The target is GX750_01915, a protein of the UPF0178 family from a Clostridia bacterium. The site is a largely helical surface that mixes hydrophobic side chains, glycines and acidic loop residues.

Target sequence: MRILVDADACPQTVMELLGAEALKRNLEVLFVTSLAHVREEERWQGYQFLIVDQLPEAVDLAIANRLRSGDLVVTQDYGLAALALGRGALALSPSGLIYDDDNIGALLSWRHLSAVQRRKGARVRGNIRDLKPQELLRFQDALNKVLGFG

The starting design is a 93-residue minibinder: QEINFDNLSNRVIAAVIYLMYKALDRVLDKAGVSEKKKKSLLDEFESGTSKIKDFEELKEFFEDFIKKFKDEGNDKFNDFAVLAEKFAKILLR

Backbone model:
């Protein structure tokens, strides 16, 4: 199993948790990021990054192109999550939502797509905040469930 | 207006349509087109994709949609055409 992460939309604490799990459990974790969001701080030493062009959706394309059955994708993007599920991979949001066949159809509805489109401007100007301890615990519990440890 | 999710092929098709809609939205912002033209093109994309049922219909739609931009000579949509081709290749895997 390999973990592919959309790092451009991933909170710092989630990335640190994924890095710690990679080391602890000998898992391959690849963080995919655009040039605009390259992380150079010392705390990211030893993390595997794939840096992609700033074309629209280039991070999603890079993940989709590398995706294999049995991989885990960490993403906030419902389209990428649905594609992952369609390829026999697992998908999990940084907020701890496990994407599955029961919920993915509603998330991809045209009505939901229109709502996401109307909110995109706020997301472009918003900061990705670190999770509160309770929110991070929810992600950890979801990750453990998906990996088969909980 | 809902995309049919009763089988795996429809979910993959819906996923690609979703990703390409987002890509088109960003390309139109980059191209600096008026909000009216942007809405018209996004509505055309939505209308054209709402009844697609298989990979062949989606491929034909992308080819026709991209050709419209190329025939207009607007090179600002080259990024969208590149992305559409790459996502279409994922569908064929």
């Amino acid at each position: 199993m390999r973990i592919l992460v959309d790092a451009d939309a991933c909170p710092q604490t989630v990335m640190e948790l994924l890095g710690a799990e990679a080391l602890k459990r000998n898992l391959e974790v690849l963080f995919v990021t655009s040039l605009a969001h390259v992380r150079e701080e010392e705390r990211w030493q030893g993390y595997q990054f794939l840096i992609v062009d700033q074309l629209p959706e280039a991070v999603d394309l890079a993940i989709a192109n590398r995706l294999r059955s049995g991989d885990l994708v960490v993403t906030q993007d419902y389209g990428l999550a649905a594609l992952a599920l369609g390829r026999g991979a697992l998908a999990l949001s940084p907020s701890g939502l496990i994407y599955d066949d029961d919920n993915i159809g509603a998330l991809l509805s045209w009505r939901h797509l229109s709502a996401v489109q109307r909110r995109k401007g706020a997301r472009v100007r918003g900061n990705i905040r670190d999770l509160k301890p309770q929110e991070l615990l929810r992600f950890q519990d979801a990750l453990n469930k998906v990996l088969g440890f909980g | 207006q809902e995309i049919n999710f009763d089988n795996l092929s429809n979910r993959v098709i819906a996923a690609v349509i979703y990703l390409m809609y987002k890509a088109l939205d960003r390309v139109l912002d980059k191209a600096g087109v008026s909000e009216k033209k942007k809405k018209s093109l996004l509505d055309e994309f939505e209308s054209g994709t709402s009844k697609i049922k298989d990979f062949e219909e989606l491929k034909e739609f992308f080819e026709d949609f991209i050709k419209k931009f190329k025939d207009e000579g607007n090179d600002k949509f080259n990024d969208f055409a590149v992305l559409a081709e790459k996502f279409a290749k994922i569908l064929l895997r």

Binder helix 1 lies across target G79, A82, L83 and G86, with charged side chains reaching target E57, D77 and D101. Helix 4 covers target L55, P56, L61 and A64, and helix 2 touches target W110. All structures and outcomes here come from computational prediction, and none has been measured. Each mutant is compared with the parent sequence, the best design up to that point, and mutations always refer to the binder.

## Mutant 1: D29E

D29E ranks about level with the parent sequence. The aspartate in helix 1 only grazes target K120, and the longer glutamate does the same. Opposite charges can attract, but neither acid forms a salt bridge here, so D29 stays.

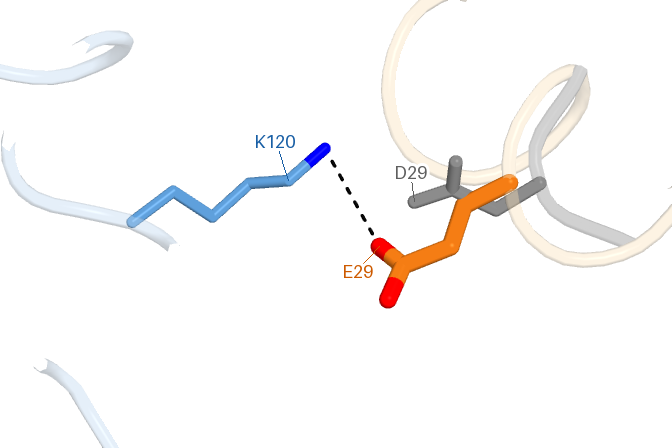
D29E near target K120, with the old side chain in gray, the new one in orange and target residues in blue. Here and below, any dashes link polar atoms that lie close in one sampled model; some don't hold up in repeat predictions, and the text doesn't count them.

## Mutant 2: L8G

L8G is predicted to bind better. The leucine in helix 1 rests against target G86, whereas glycine makes no lasting contact. Elsewhere, binder R11 gains target I104 and binder I90 gains target N65. Glycine usually costs helix stability, but removing bulk here may let the binder settle more comfortably. L8G joins the parent sequence.

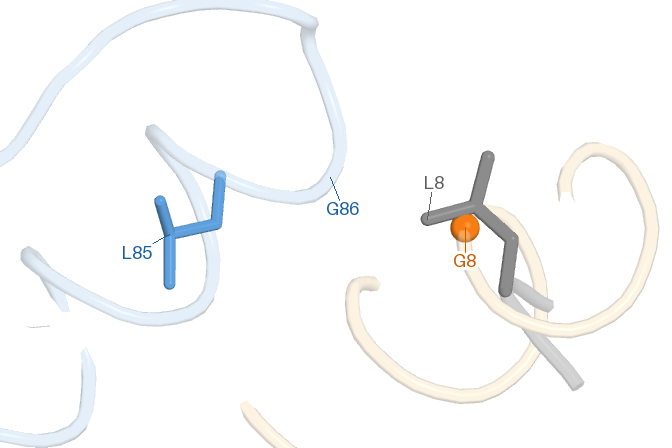
L8G beside target L85 and G86.

## Mutant 3: E46Q

With E46Q, the design ranks higher and becomes the parent sequence. Both residues lie against target W110 from helix 2, so the contacts do not explain the gain. One possibility is that a neutral amide is easier than a charged carboxylate to hold against an aromatic ring.

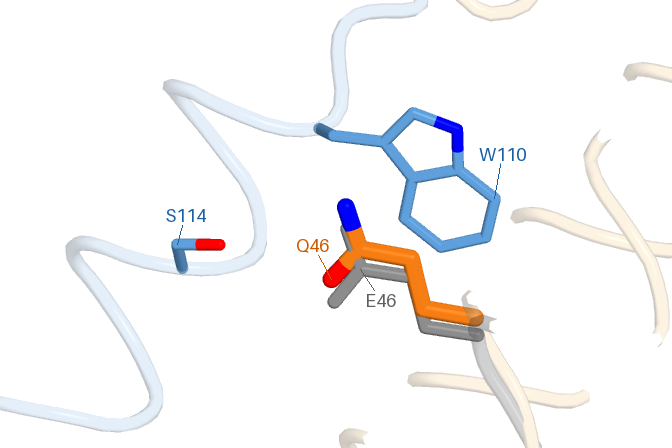
E46Q with target W110 and S114.

## Mutant 4: I3T/K39A

The pair I3T/K39A is predicted to bind worse and is dropped. In the N-terminal loop, I3 leans on target W110, which the smaller, more polar threonine only brushes. Position 39 in helix 2 stays off the target. Lost hydrophobic contact is a plausible cause, though K39A could also affect the binder's own helix.

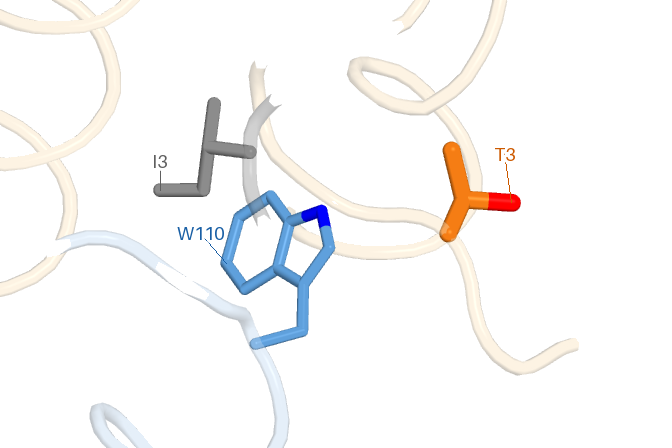
I3T near target W110, with the old binder overlaid on the new pose.

## Mutant 5: Q1F/K39S/F87D

Q1F/K39S/F87D ranks far lower, and the complex cannot be modelled reliably. In the parent sequence, Q1 skims target W110 and R111, K39 has no regular partner, and F87 in helix 4 covers target L61. Putting a charge against that leucine is the most suspicious change, but the mutations are not separated.

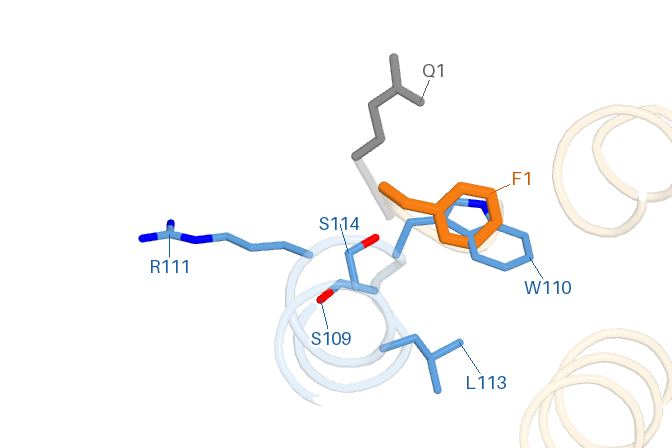
Q1F near target W110 and R111, with the mutant overlaid on the earlier design's pose.

## Mutant 6: I3T/A15I/L83V

Predicted binding is far worse for I3T/A15I/L83V, which has no trustworthy placement on the target. Beforehand, I3 meets target W110, A15 fits against target A82 and L83, and the binder's own L83 meets target P56. Isoleucine may crowd the space at position 15, while the other mutations shorten hydrophobic side chains. Any of them could contribute, and none is kept.

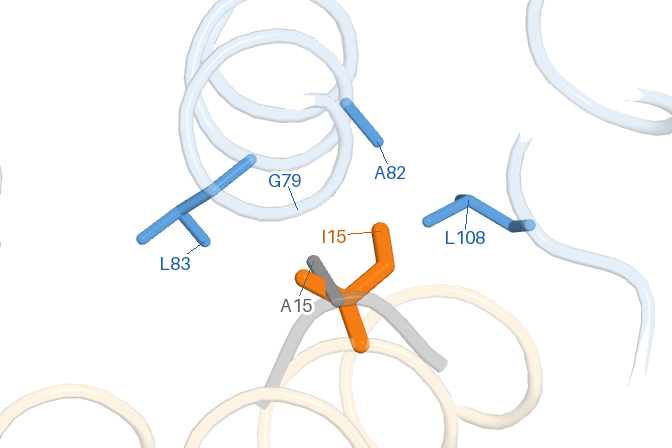
A15I among target G79, A82, L83 and L108.

## Mutant 7: Y18V

Y18V ranks lower. The tyrosine in helix 1 spans target Y78, G79, L108 and L113, and valine keeps all but Y78. Nearby, binder Y21 loses its contact with target L113 and its hydrogen bond to target Q117. The broad ring seems to fill this patch and support its neighbour in a way valine cannot, so Y18 remains.

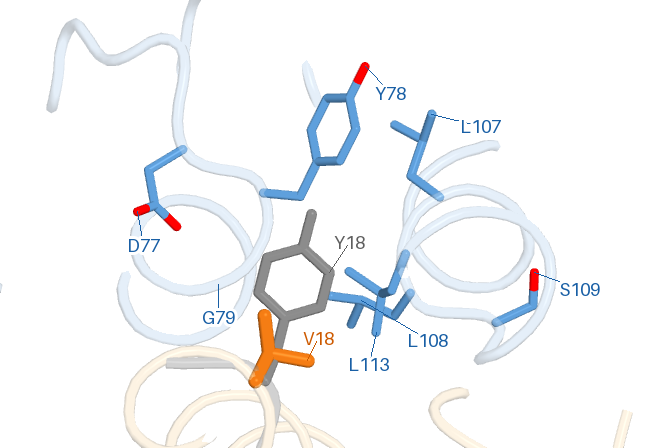
Y18V with target Y78, G79, L108 and L113.

## Mutant 8: K22V/D29W/R93T

The combination K22V/D29W/R93T is predicted to bind far worse. K22 in helix 1 forms a salt bridge with target D77 and touches target L113; valine instead meets target E57, with no charge to offer it. W29 finds no partner. At the C-terminus, threonine gives up R93's hydrogen bond to the backbone of target N65, and binder Y18 and Y21 also lose contacts. The missing polar interactions may explain the drop, and the parent sequence stands.

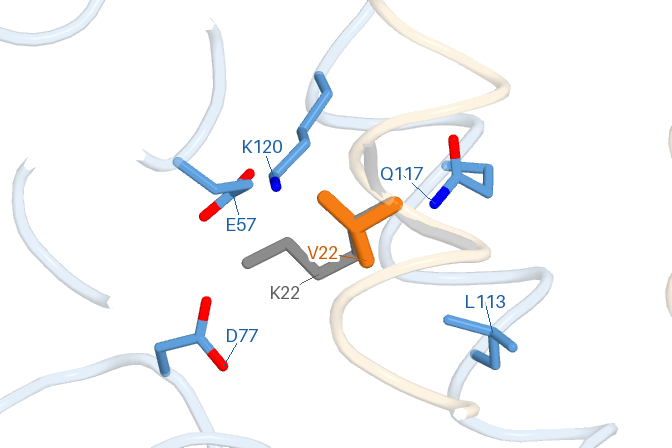
K22V with target E57, D77 and L113.

## Mutant 9: F5P/R11K/A81R

F5P/R11K/A81R ranks higher, and all three mutations are carried forward. Position 5 in the loop and position 81 in helix 4 make no persistent target contact before or after. R11 lies against target A82 and I104 and forms a salt bridge with target D101, whereas lysine touches the area only lightly. Binder D25 gains target Q117, and binder L83 gains target L55. These contacts do not clearly account for the improvement, and no single mutation can be credited.

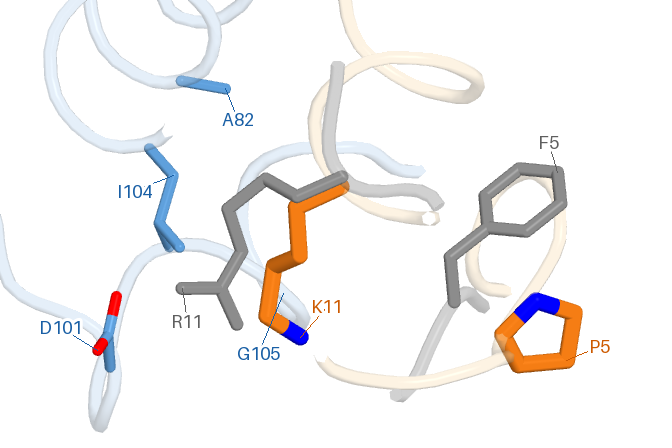
R11K and F5P with target A82, D101, I104 and G105.

## Mutant 10: Q46N

Q46N is predicted to bind worse, so glutamine stays. Asparagine has the same amide on a shorter arm, and it leaves target W110 for a glancing contact with target H112. Reach therefore seems to matter. The binder's N-terminus also lets go: Q1 loses a backbone hydrogen bond with target W110, and E2 leaves target G105 and A106. Binder K11 gains target L85, G86 and a salt bridge to target D101, apparently too little to compensate.

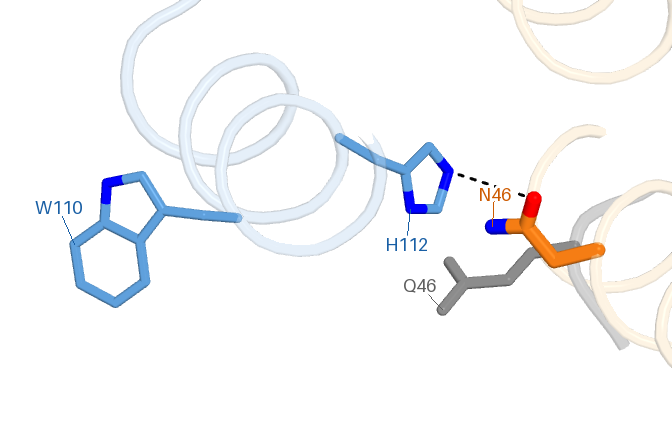
Q46N with target W110 and H112.

## Mutant 11: I3Y/K22E/K38R

I3Y/K22E/K38R ranks below the parent sequence and is set aside. I3 lies along target L108, S109 and W110, with a backbone hydrogen bond to L108, and tyrosine keeps none of this. K22E replaces salt bridges to target E57 and D77 with an acid facing those residues and target D60. In helix 2, K38R merely moves a positive charge from near target K120 to near target R119. The binder shifts, and both repulsion and the detached N-terminus could be responsible.

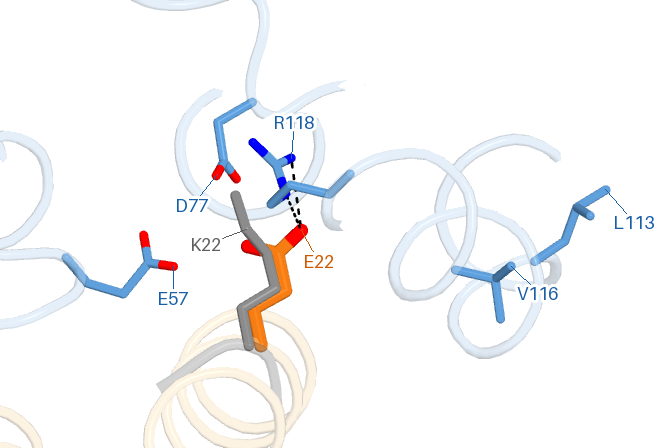
K22E beside target E57, D77 and L113.

## Mutant 12: I3P

On its own, I3P ranks lower and is not adopted. Proline has no backbone NH to donate and restricts the loop's shape, which may be why the hydrogen bond to target L108 and the contacts with target L108, S109 and W110 disappear. As in mutant 10, binder Q1 and E2 detach while K11 gains contacts.

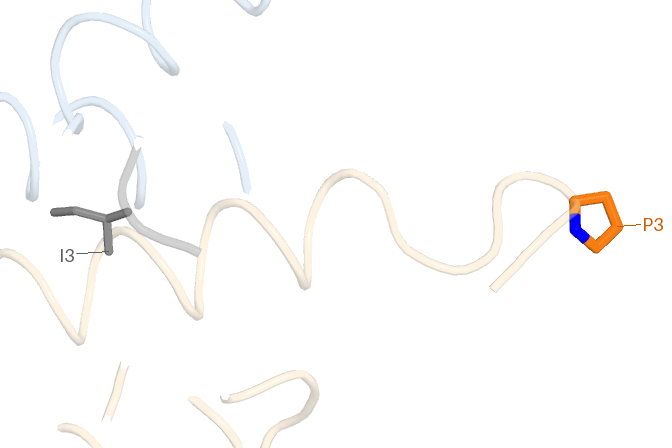
I3P with the old binder overlaid on the new pose and no target residue near enough to draw.

## Mutant 13: I3P/A15G

I3P/A15G is predicted to bind better and becomes the parent sequence. The N-terminus detaches and binder K11 gains contacts just as with I3P alone, so the comparison points to A15G, at least in this background. Alanine presses against target G79, A82 and L83, while glycine touches them only lightly. Removing the methyl group may let helix 1 sit more easily on this surface, echoing L8G about two turns away.

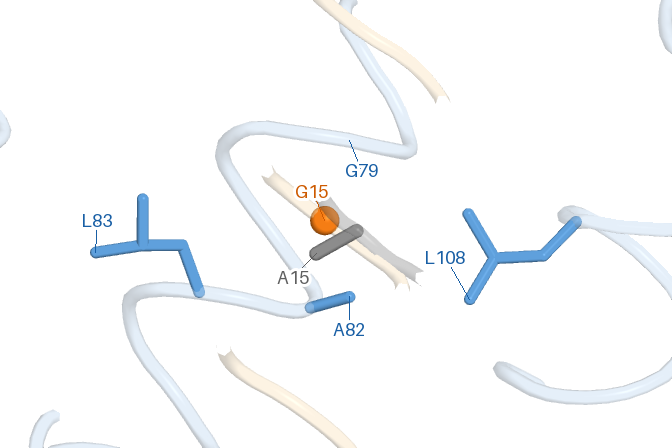
A15G facing target G79, A82 and L83.

## Mutant 14: D6K

D6K leaves the ranking essentially unchanged. Neither residue at this loop position engages the target, which probably explains why reversing the charge matters so little. Binder R26 is no longer near the positive target R125, with no evident benefit, and D6 is retained.

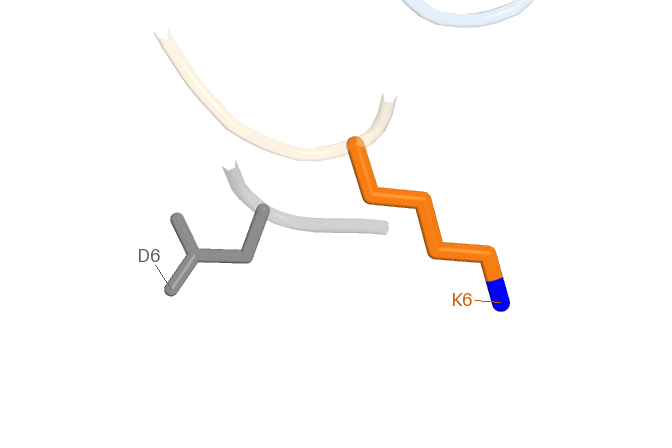
D6K with the old binder overlaid on the new pose and no target residue within drawing range.

## Mutant 15: L19M/L91M/R93Q

L19M/L91M/R93Q is predicted to bind about as well as the parent sequence, which stays in place. Methionine at position 19 in helix 1 keeps target D60 and G79 and adds target L80. Position 91 in helix 4 just brushes target R87 either way. Glutamine loses R93's hydrogen bond to target N65, and binder K22 loses its salt bridge to target E57. Gains and losses may cancel.

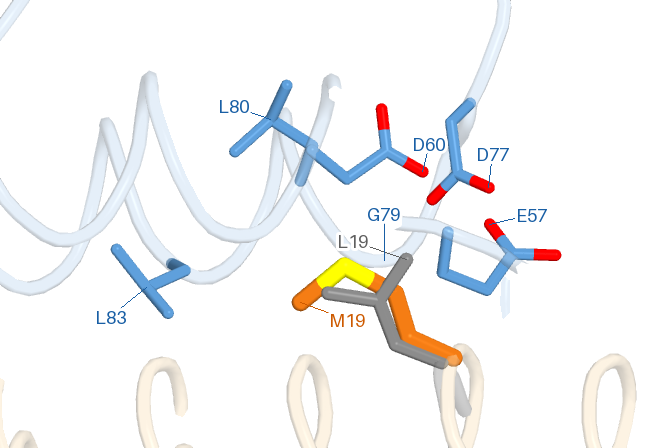
L19M with target D60, G79 and L80.

## Mutant 16: L19M/F87K

L19M/F87K ranks far lower and is discarded. M19 again adds target L80. Lysine still reaches target L61, but offers a thin, charged chain where phenylalanine offers a broad hydrophobic face. Binder V12 loses target R87, and binder K22 loses target E57. Since L19M is tolerated in mutant 15, suspicion falls on F87K.

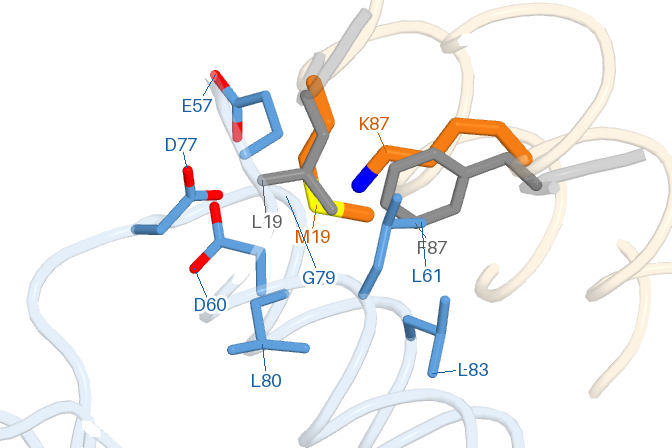
L19M and F87K with target D60, L61, G79 and L80.

## Mutant 17: L19M

L19M alone makes little difference to predicted binding, and leucine stays. Methionine extends to target L80 and L83, but binder K22 again loses its salt bridge to target E57, so more contact need not mean a better design. This result also identifies F87K as the damaging mutation in mutant 16.

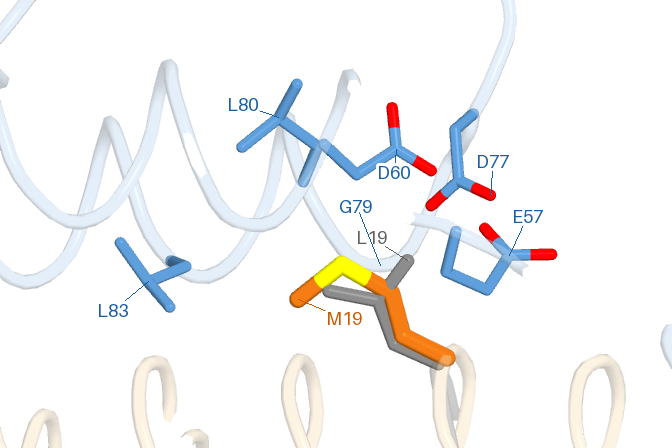
L19M among target D60, G79, L80 and L83.

## Mutant 18: G8L/Y18I/L83Y

G8L/Y18I/L83Y is predicted to bind far worse. G8 grazes target G86, but the restored leucine finds no stable contact. Isoleucine at position 18 keeps target G79 and L108 while losing target D77 and Y78. At binder position 83, tyrosine trades target L55 and P56 for target E57 and L61. The drop agrees with the earlier results at positions 8 and 18, though each mutation's share is unknown.

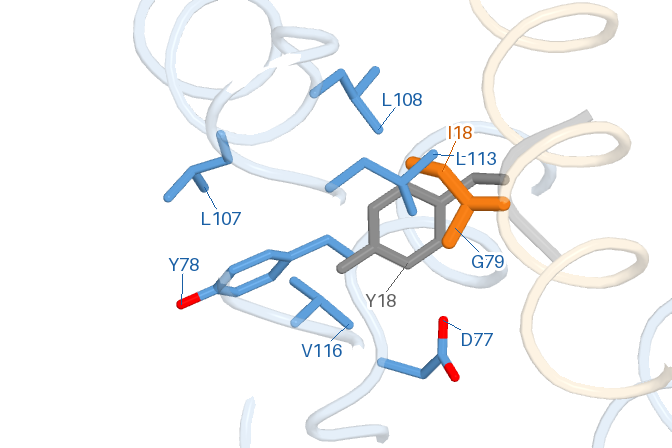
Y18I with target D77, Y78, G79 and L108.

## What the predictions favor

The best design is mutant 13, which carries I3P/F5P/L8G/R11K/A15G/E46Q/A81R. It ranks far higher than the start, and its interface is predicted with confidence.

Final sequence: QEPNPDNGSNKVIAGVIYLMYKALDRVLDKAGVSEKKKKSLLDEFQSGTSKIKDFEELKEFFEDFIKKFKDEGNDKFNDFRVLAEKFAKILLR

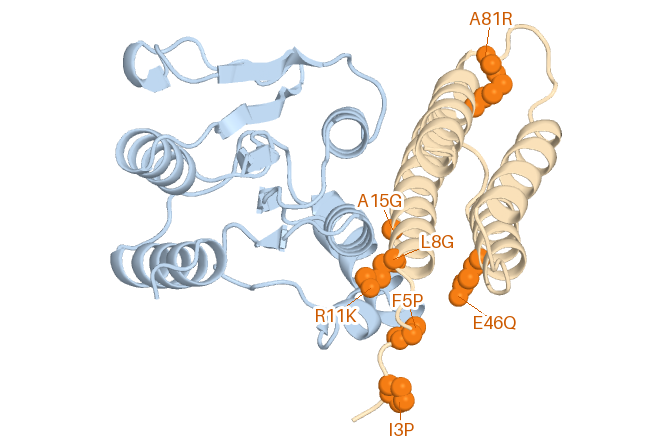
The whole final complex, with the target in pale blue, the binder in pale orange and side chains that differ from the start as orange spheres.

Helices 1 and 4 carry the interface. In helix 1, the predictions favor very little bulk at binder positions 8 and 15, opposite target G86 and target G79, A82 and L83. They favor an aromatic ring at position 18, beside target Y78 and L108, and accept leucine or methionine at 19. Positive side chains suit the target's acids: binder K22 pairs with E57 and D77, R26 with E57, and K11 with D101, although no mutant tests these charges alone.

In helix 4, the predictions favor phenylalanine at binder position 87 against target L61, flanked by binder L83 on target L55 and P56, and binder I90 on target A64 and N65. At position 46 in helix 2, glutamine ranks above glutamate and asparagine. The N-terminal contacts help in some backgrounds but are dispensable alongside G15.

The changes to avoid are a charge at binder position 87, a branched aliphatic residue at 18 and, on less direct evidence, added bulk at 8 or 15 and loss of the positive charge at 22.